Student: The target is a 5'-deoxynucleotidase from Alteromonadaceae: MTENFQAITQFIVEIEKLKNVERKIKPVGFTRYENSAEHSWQIALLALTLLPYAAQNPDPLTVVTMLLLHDIVEIDTGDKFAYDANHDDYENELVSAQRIFAILPTEQATSFLKLWIEFEQAQTPEAQFSKAIDRLMPVIQNLHNGCQSWIDHNVSVSQILLKNASIEKANPQLWQWIKQQVIDAGVRVGLRL

The starting minibinder is: DDDDDEEELEELEEKLEEAYEAYIAAIRRLKANDSEEARERLERQRNKLMEVVREYREALRKQ

Predicted structure:
């Protein structure tokens, strides 16, 4: 019993490190950059509000758990900008996930590792919805912070539309609405097309 | 055959759980007694777990 509480406490203390992982986007109204822990919190909340509109009726607890866990590996790997052209380093992320979840009691560690793998594979309704939410959040932020990360990193409208097309899996009407807003904002601030 | 794929996935989920338990046990043994034997056991269990995860990912793709 107390051994499990000690393991859980050790895990939660390890997760403090996620608060020090810096992303490339600024929260709306801030001059500092977002960290990966607050990103994970905010997308879990976004998912909860959008679940009533989800196309495939995904399980809410599974979705929220996936989103809270998905970037834990960034404690070891750091944050990767969505529009950078890089090889998939899944093996490095998996090594990180295995290490971090292993701090927990065994049954929980296994459960979380399975959910992290499911999110990465993006084959279930829960994973597809969660991925869409994860993509959607920085789009919303850019639409409300003057396209900050898109300007700073010379991202084109076509790159944005291509990279975020999976938002359609959450809800096709949401994607059409977001797509039009991206196009309008990109033209307004002078992004490449 | 969807039924065969689901049975394969369930079997691989059990295999994954067992491999992860063995990996965690190897970590605990190393912490209890840091020896070359404990380090070698941990490396073997880590490698076995990586292979089981690869098989599990393949089974998920068939879904």
């Amino acid at each position: 019993m107390t051994e499990n509480f000690q393991a859980i406490t050790q895990f939660i203390v390890e997760i403090e490190k996620l608060k020090n992982v810096e992303r490339k986007i600024k929260p709306v109204g801030f001059t500092r950059y977002e960290n990966s822990a607050e990103h994970s919190w905010q997308i879990a909340l976004l998912a909860l509000t959008l679940l009533p509109y989800a196309a495939q009726n995904p399980d809410p607890l599974t979705v929220v758990t996936m989103l809270l866990l998905h970037d834990i590996v960034e404690i070891d790997t750091g944050d990767k900008f969505a529009y950078d052209a890089n090889h998939d380093d899944y093996e490095n992320e998996l090594v990180s996930a295995q290490r971090i979840f292993a701090i927990l009691p065994t049954e929980q560690a296994t459960s979380f590792l399975k959910l992290w793998i499911e999110f990465e594979q993006a084959q279930t309704p829960e994973a597809q919805f969660s991925k869409a939410i994860d993509r959607l959040m920085p789009v919303i932020q850019n639409l409300h912070n003057g396209c900050q990360s898109w300007i700073d990193h010379n991202v084109s409208v076509s790159q944005i539309l291509l990279k975020n097309a999976s938002i359609e899996k959450a809800n096709p009407q949401l994607w059409q609405w977001i797509k039009q807003q991206v196009i309008d904002a990109g033209v307004r601030v002078g992004l490449r097309l | 055959d969807d039924d065969d794929d689901e049975e394969e996935l369930e079997e691989l989920e059990e295999k994954l759980e067992e491999a992860y338990e063995a990996y965690i046990a190897a970590i605990r043994r190393l912490k209890a007694n840091d020896s070359e034997e404990a380090r070698e056991r941990l490396e073997r269990q880590r490698n076995k777990l990586m292979e089981v995860v690869r098989e599990y990912r393949e089974a998920l793709r068939k879904q």

Where do they meet?

Tutor: Two binder helices lie against a helical surface of the target, roughly Y90 to Q121. All the structures and outcomes we discuss are computed predictions, plausible but untested by experiment.

Student: What does M50->I do? In the binder's second helix, M50 rests on the target's L94 and V95.

Tutor: The mutant is predicted to bind more weakly, so the start remains the working design. No reliable pose emerges to explain why.

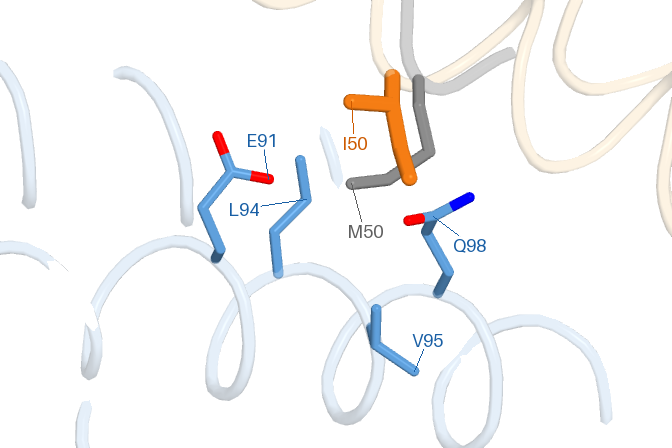
M50->I near target E91, L94, V95 and Q98, with the old side chain gray, the new orange and target residues blue. Only one of the repeated predictions is pictured each time, with dashes for its possible hydrogen bonds; the description keeps to bonds found in a majority of the models.

Student: And Y20->L + V53->Y? On the first helix, Y20 hydrogen-bonds to the target backbone at Q98 and A102 and also touches A109, T110 and L113. V53, on the second, meets target L94 and I117.

Tutor: The pair comes out behind in the prediction. Its placement is uncertain. Leucine cannot make tyrosine's side-chain hydrogen bonds, and a ring at 53 may crowd the interface, so either could be responsible.

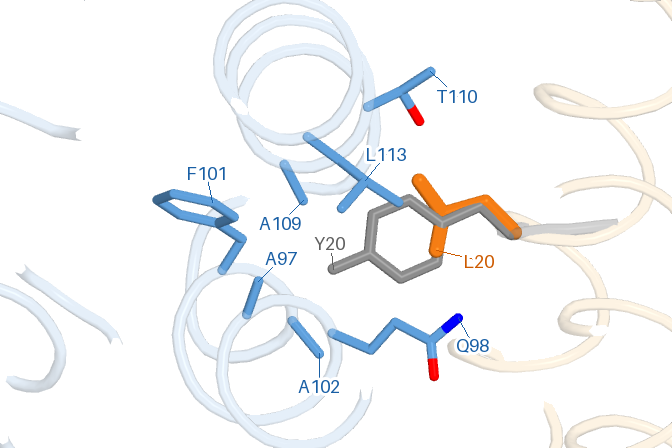
Y20->L, overlaid on the earlier pose, near target Q98, A102, T110 and L113.

Student: What about E13->D + N47->Q? E13, in the first helix, leans on target K114, while N47, in the second, has no lasting target contact.

Tutor: The modelled interaction gets stronger, and both substitutions join the working design. D13 forms a salt bridge with K114, while Q47 still lacks a steady partner. The shorter acid may position its charge better, though neither substitution is tested alone.

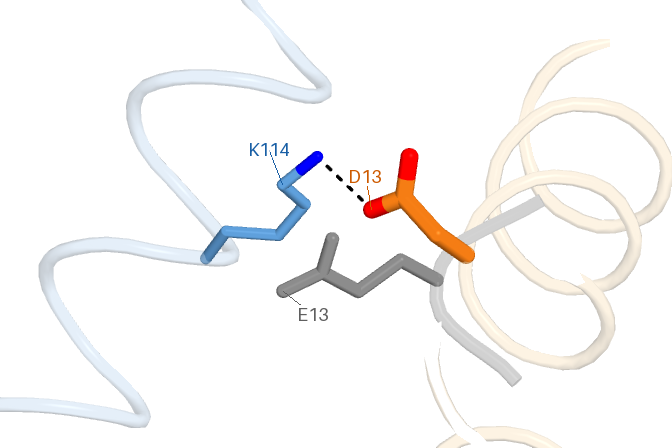
E13->D beside target K114.

Student: L49, in the second helix, sits against target Q98. How does L49->M fare?

Tutor: Predicted binding is essentially unchanged, so leucine stays. Methionine touches Q98 too, and is probably a similarly sized nonpolar stand-in.

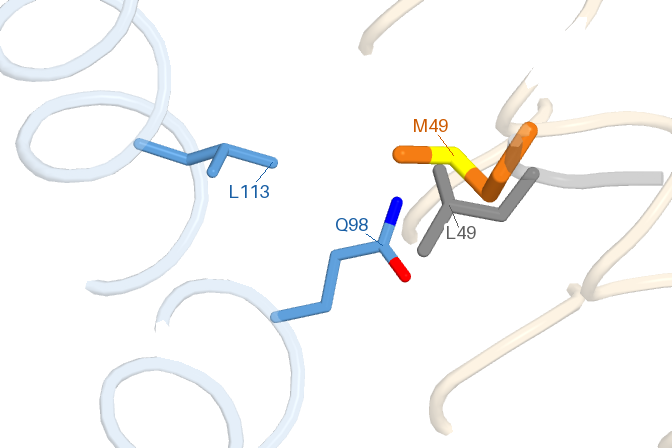
L49->M with target Q98 and L113.

Student: And L49->V, at that same contact with Q98?

Tutor: That is a large predicted gain, and it is kept. Valine also meets Q98, so the contacts don't explain it. Perhaps a shorter side chain than leucine or methionine lets the helix settle more comfortably.

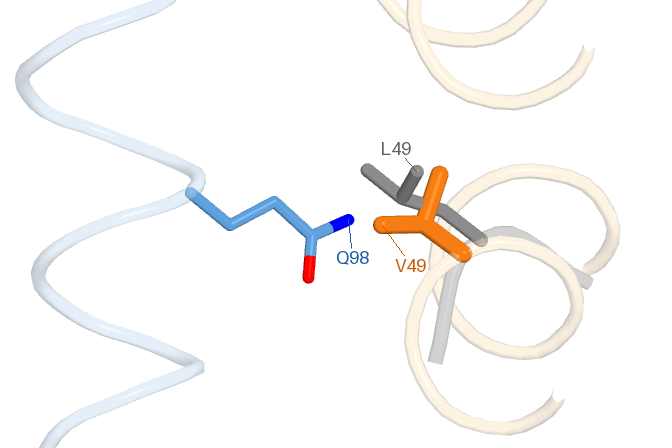
L49->V beside target Q98.

Student: What happens with Y20->F + R57->M? Y20 bonds to the target backbone, and R57, late in the second helix, lies against target Y90 and Q121 and hydrogen-bonds to Q121.

Tutor: The calculation strongly disfavors it. F20 keeps most of its neighbors, trading target Q98 for F101, and M57 still touches Y90 and Q121. Both positions lose their hydrogen bonds, which is the likely cost.

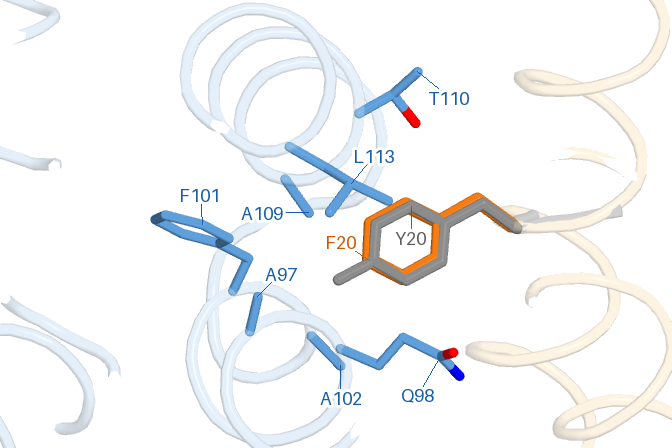
Y20->F in the double mutant, near target Q98, F101, A102 and L113.

Student: What about R57->M alone, changing just that partner of Y90 and Q121?

Tutor: The modelled interaction gets weaker, so arginine stays. Methionine reaches target I117 and Q121 without hydrogen bonding, suggesting that nonpolar contact cannot replace arginine's polar grip.

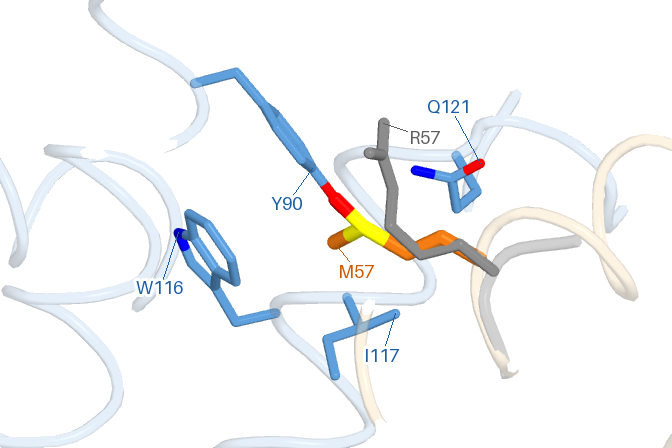
R57->M with target Y90, W116, I117 and Q121.

Student: And Y20->F alone, where tyrosine bonds to the backbone of Q98 and A102?

Tutor: Also a predicted loss. The ring keeps all of tyrosine's neighbors and adds target F101, but the hydrogen bonds vanish. Only the hydroxyl differs, so it probably helps anchor the ring.

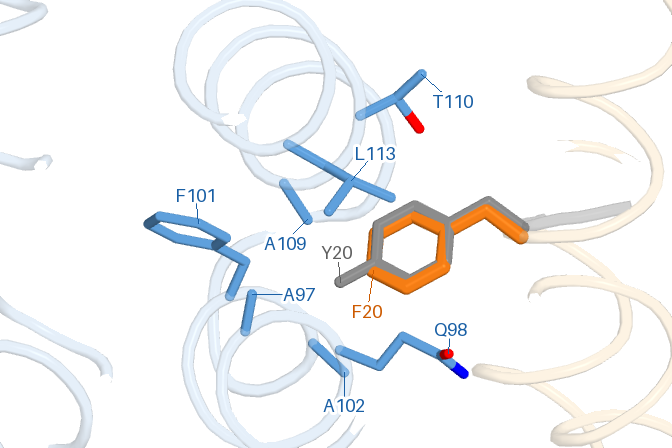
Y20->F alone, near target Q98, F101, A102 and T110.

Student: How about E17->T + M50->I? E17, in the first helix, touches target T110 and forms a salt bridge with K114. M50 now contacts target E91, L94 and V95.

Tutor: This mutant comes out ahead in the prediction and becomes the working design. T17 keeps T110 and hydrogen-bonds to K114, as does D13's backbone, while I50 only grazes L94, V95 and Q98. M50->I alone is disfavored in the starting design, so the new bonding around K114 may be what helps. But the background has changed too, leaving the credit unsettled.

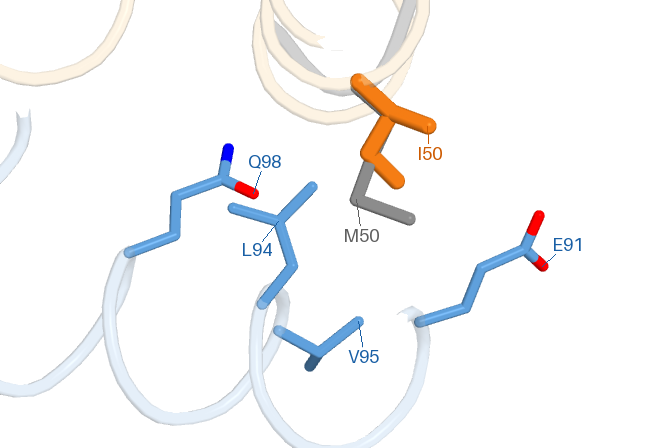
M50->I in the double mutant, with target E91, L94, V95 and Q98.

Student: What of I24->Y + R57->V? I24, in the first helix, covers target A102 and T106, and R57 holds Y90 and Q121.

Tutor: It is predicted to bind much more weakly and is dropped. There is no dependable pose, but valine lacks arginine's reach and polar tip, and tyrosine may be too bulky at 24.

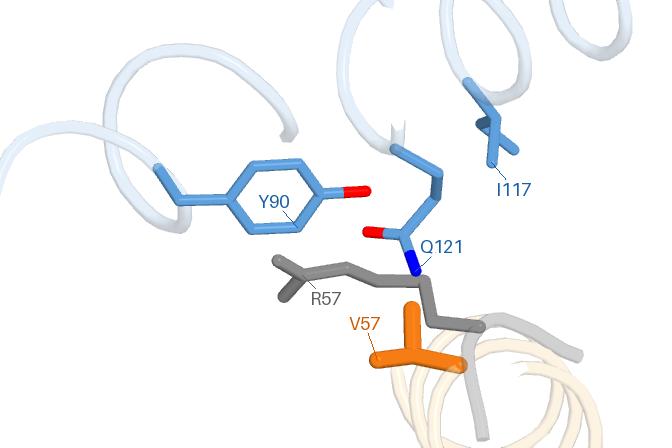
R57->V, overlaid on the earlier pose, with target Y90, I117 and Q121.

Student: And Y23->R + L60->I? Y23, in the first helix, touches target Q98, and L60, in the second, touches Q121.

Tutor: A large predicted loss, so neither is kept. The binder cannot be placed with confidence. Arginine might be repelled by nearby target R99, or isoleucine's branching might suit the helix poorly, but both are guesses.

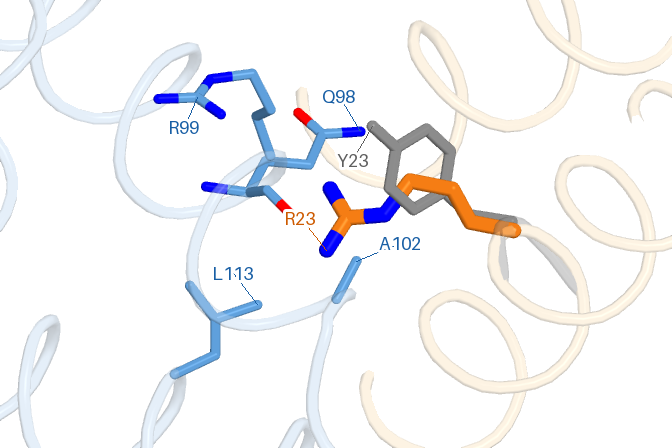
Y23->R, overlaid on the earlier pose, near target Q98, R99 and A102.

Student: In the second helix, R46 hydrogen-bonds through its backbone to target Q98. What does R46->Q do?

Tutor: It is predicted to bind more tightly and enters the working design. Q46 keeps that bond and adds contact with target V95. Elsewhere, I50 gains target E91, while D13 loses its backbone bond to K114. A smaller, neutral side chain may fit better beside V95.

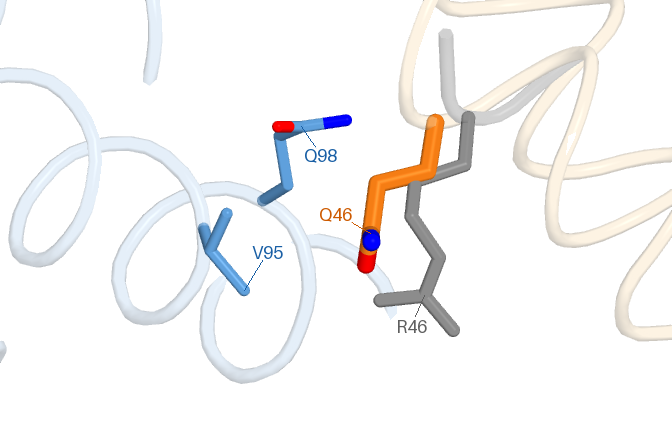
R46->Q with target V95 and Q98.

Student: How does R57->M do in this background, where arginine still touches Y90 and bonds to Q121?

Tutor: It comes out behind in the prediction again. M57 touches target Y90, I117 and Q121 but makes no hydrogen bonds. The binder's Q46 also loses V95, and V53 loses Y90, so arginine may steady much of the helix.

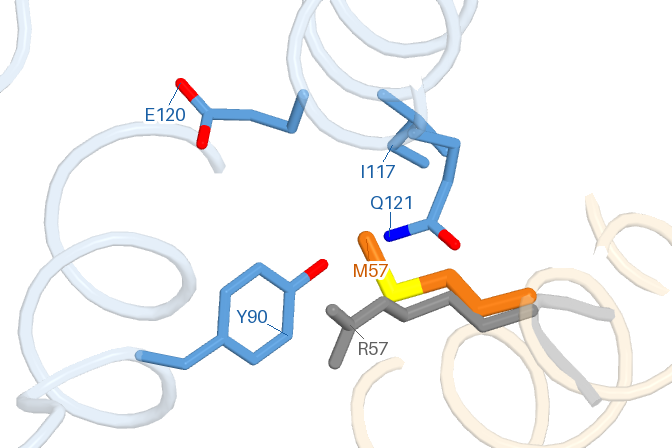
R57->M with target Y90, I117, E120 and Q121.

Student: And S35->T + R57->M? R57 has those same partners, and S35 sits in the binder's loop without a steady target contact.

Tutor: The calculation disfavors this too. T35 finds no lasting partner, the Q121 bonds disappear, and Q46, I50 and V53 lose target V95, E91 and Y90, respectively. The loop substitution apparently cannot offset losing arginine.

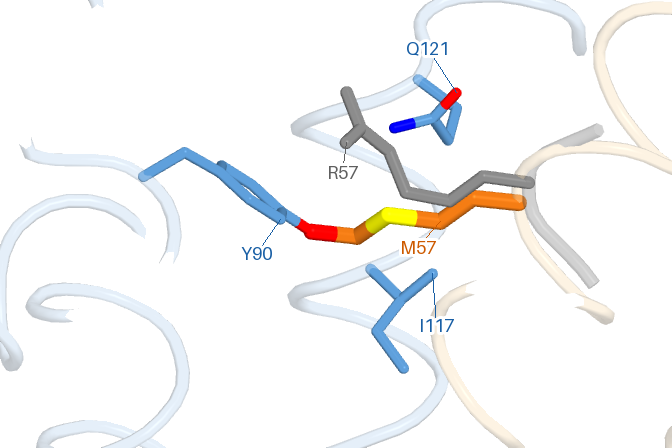
R57->M in the double mutant, with target Y90, I117 and Q121.

Student: What about I50->K? Isoleucine now rests on target E91 and L94.

Tutor: The modelled interaction weakens, so I50 stays. Lysine only brushes L94, V95 and Q98 and forms no salt bridge with E91. Q46 loses V95 and V53 loses Y90, although D13 gains packing against K114 and R57 a hydrogen bond to Y90. A charge probably suits the nonpolar L94 and V95 poorly.

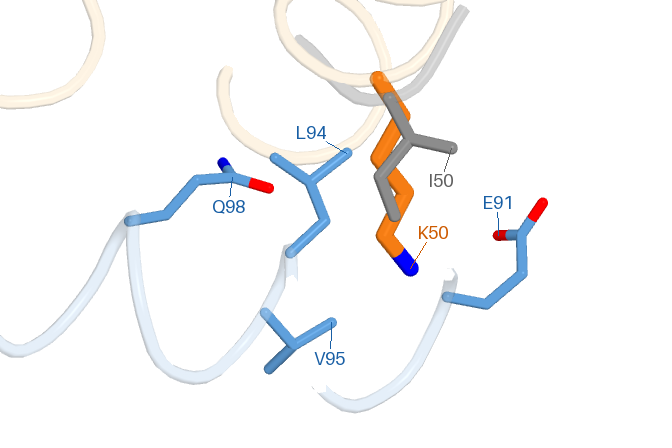
I50->K with target E91, L94, V95 and Q98.

Student: Which design is best overall?

Tutor: The one carrying E13->D + E17->T + R46->Q + N47->Q + L49->V + M50->I. Its interface is confidently modelled, and it is predicted to bind far more tightly than the start: DDDDDEEELEELDEKLTEAYEAYIAAIRRLKANDSEEARERLERQQQKVIEVVREYREALRKQ

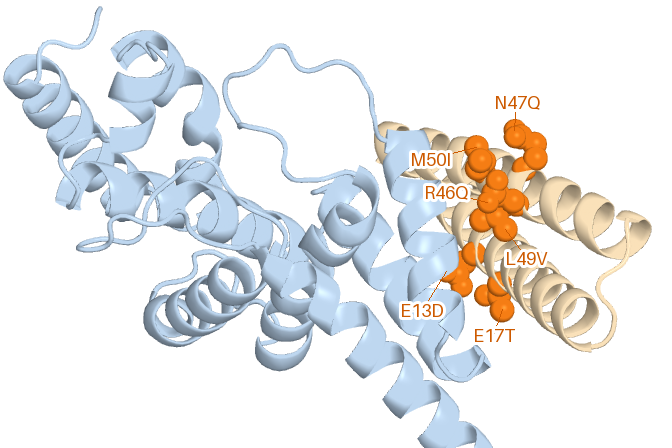
The final complex, with the target pale blue, the binder pale orange and side chains that differ from the start as orange spheres.

Student: So what does this target want from a binder?

Tutor: The predictions favor anchors that both pack and hydrogen-bond: tyrosine at 20 for the target backbone at Q98 and A102, and arginine at 57 for Q121. They favor compact valine at 49 against Q98 and neutral glutamine at 46 beside V95. Short polar residues at 13 and 17 appear to suit target K114, though each arrives with another substitution. The binder's I24, I50, V53, Y56 and L60 supply surrounding packing, and R54 pairs with target E91.

The predictions argue against removing the hydroxyl at 20, or putting methionine at 57 or lysine at 50. Tyrosine at 24 or 53, arginine at 23 and isoleucine at 60 also deserve caution, though they are disfavored only as members of pairs.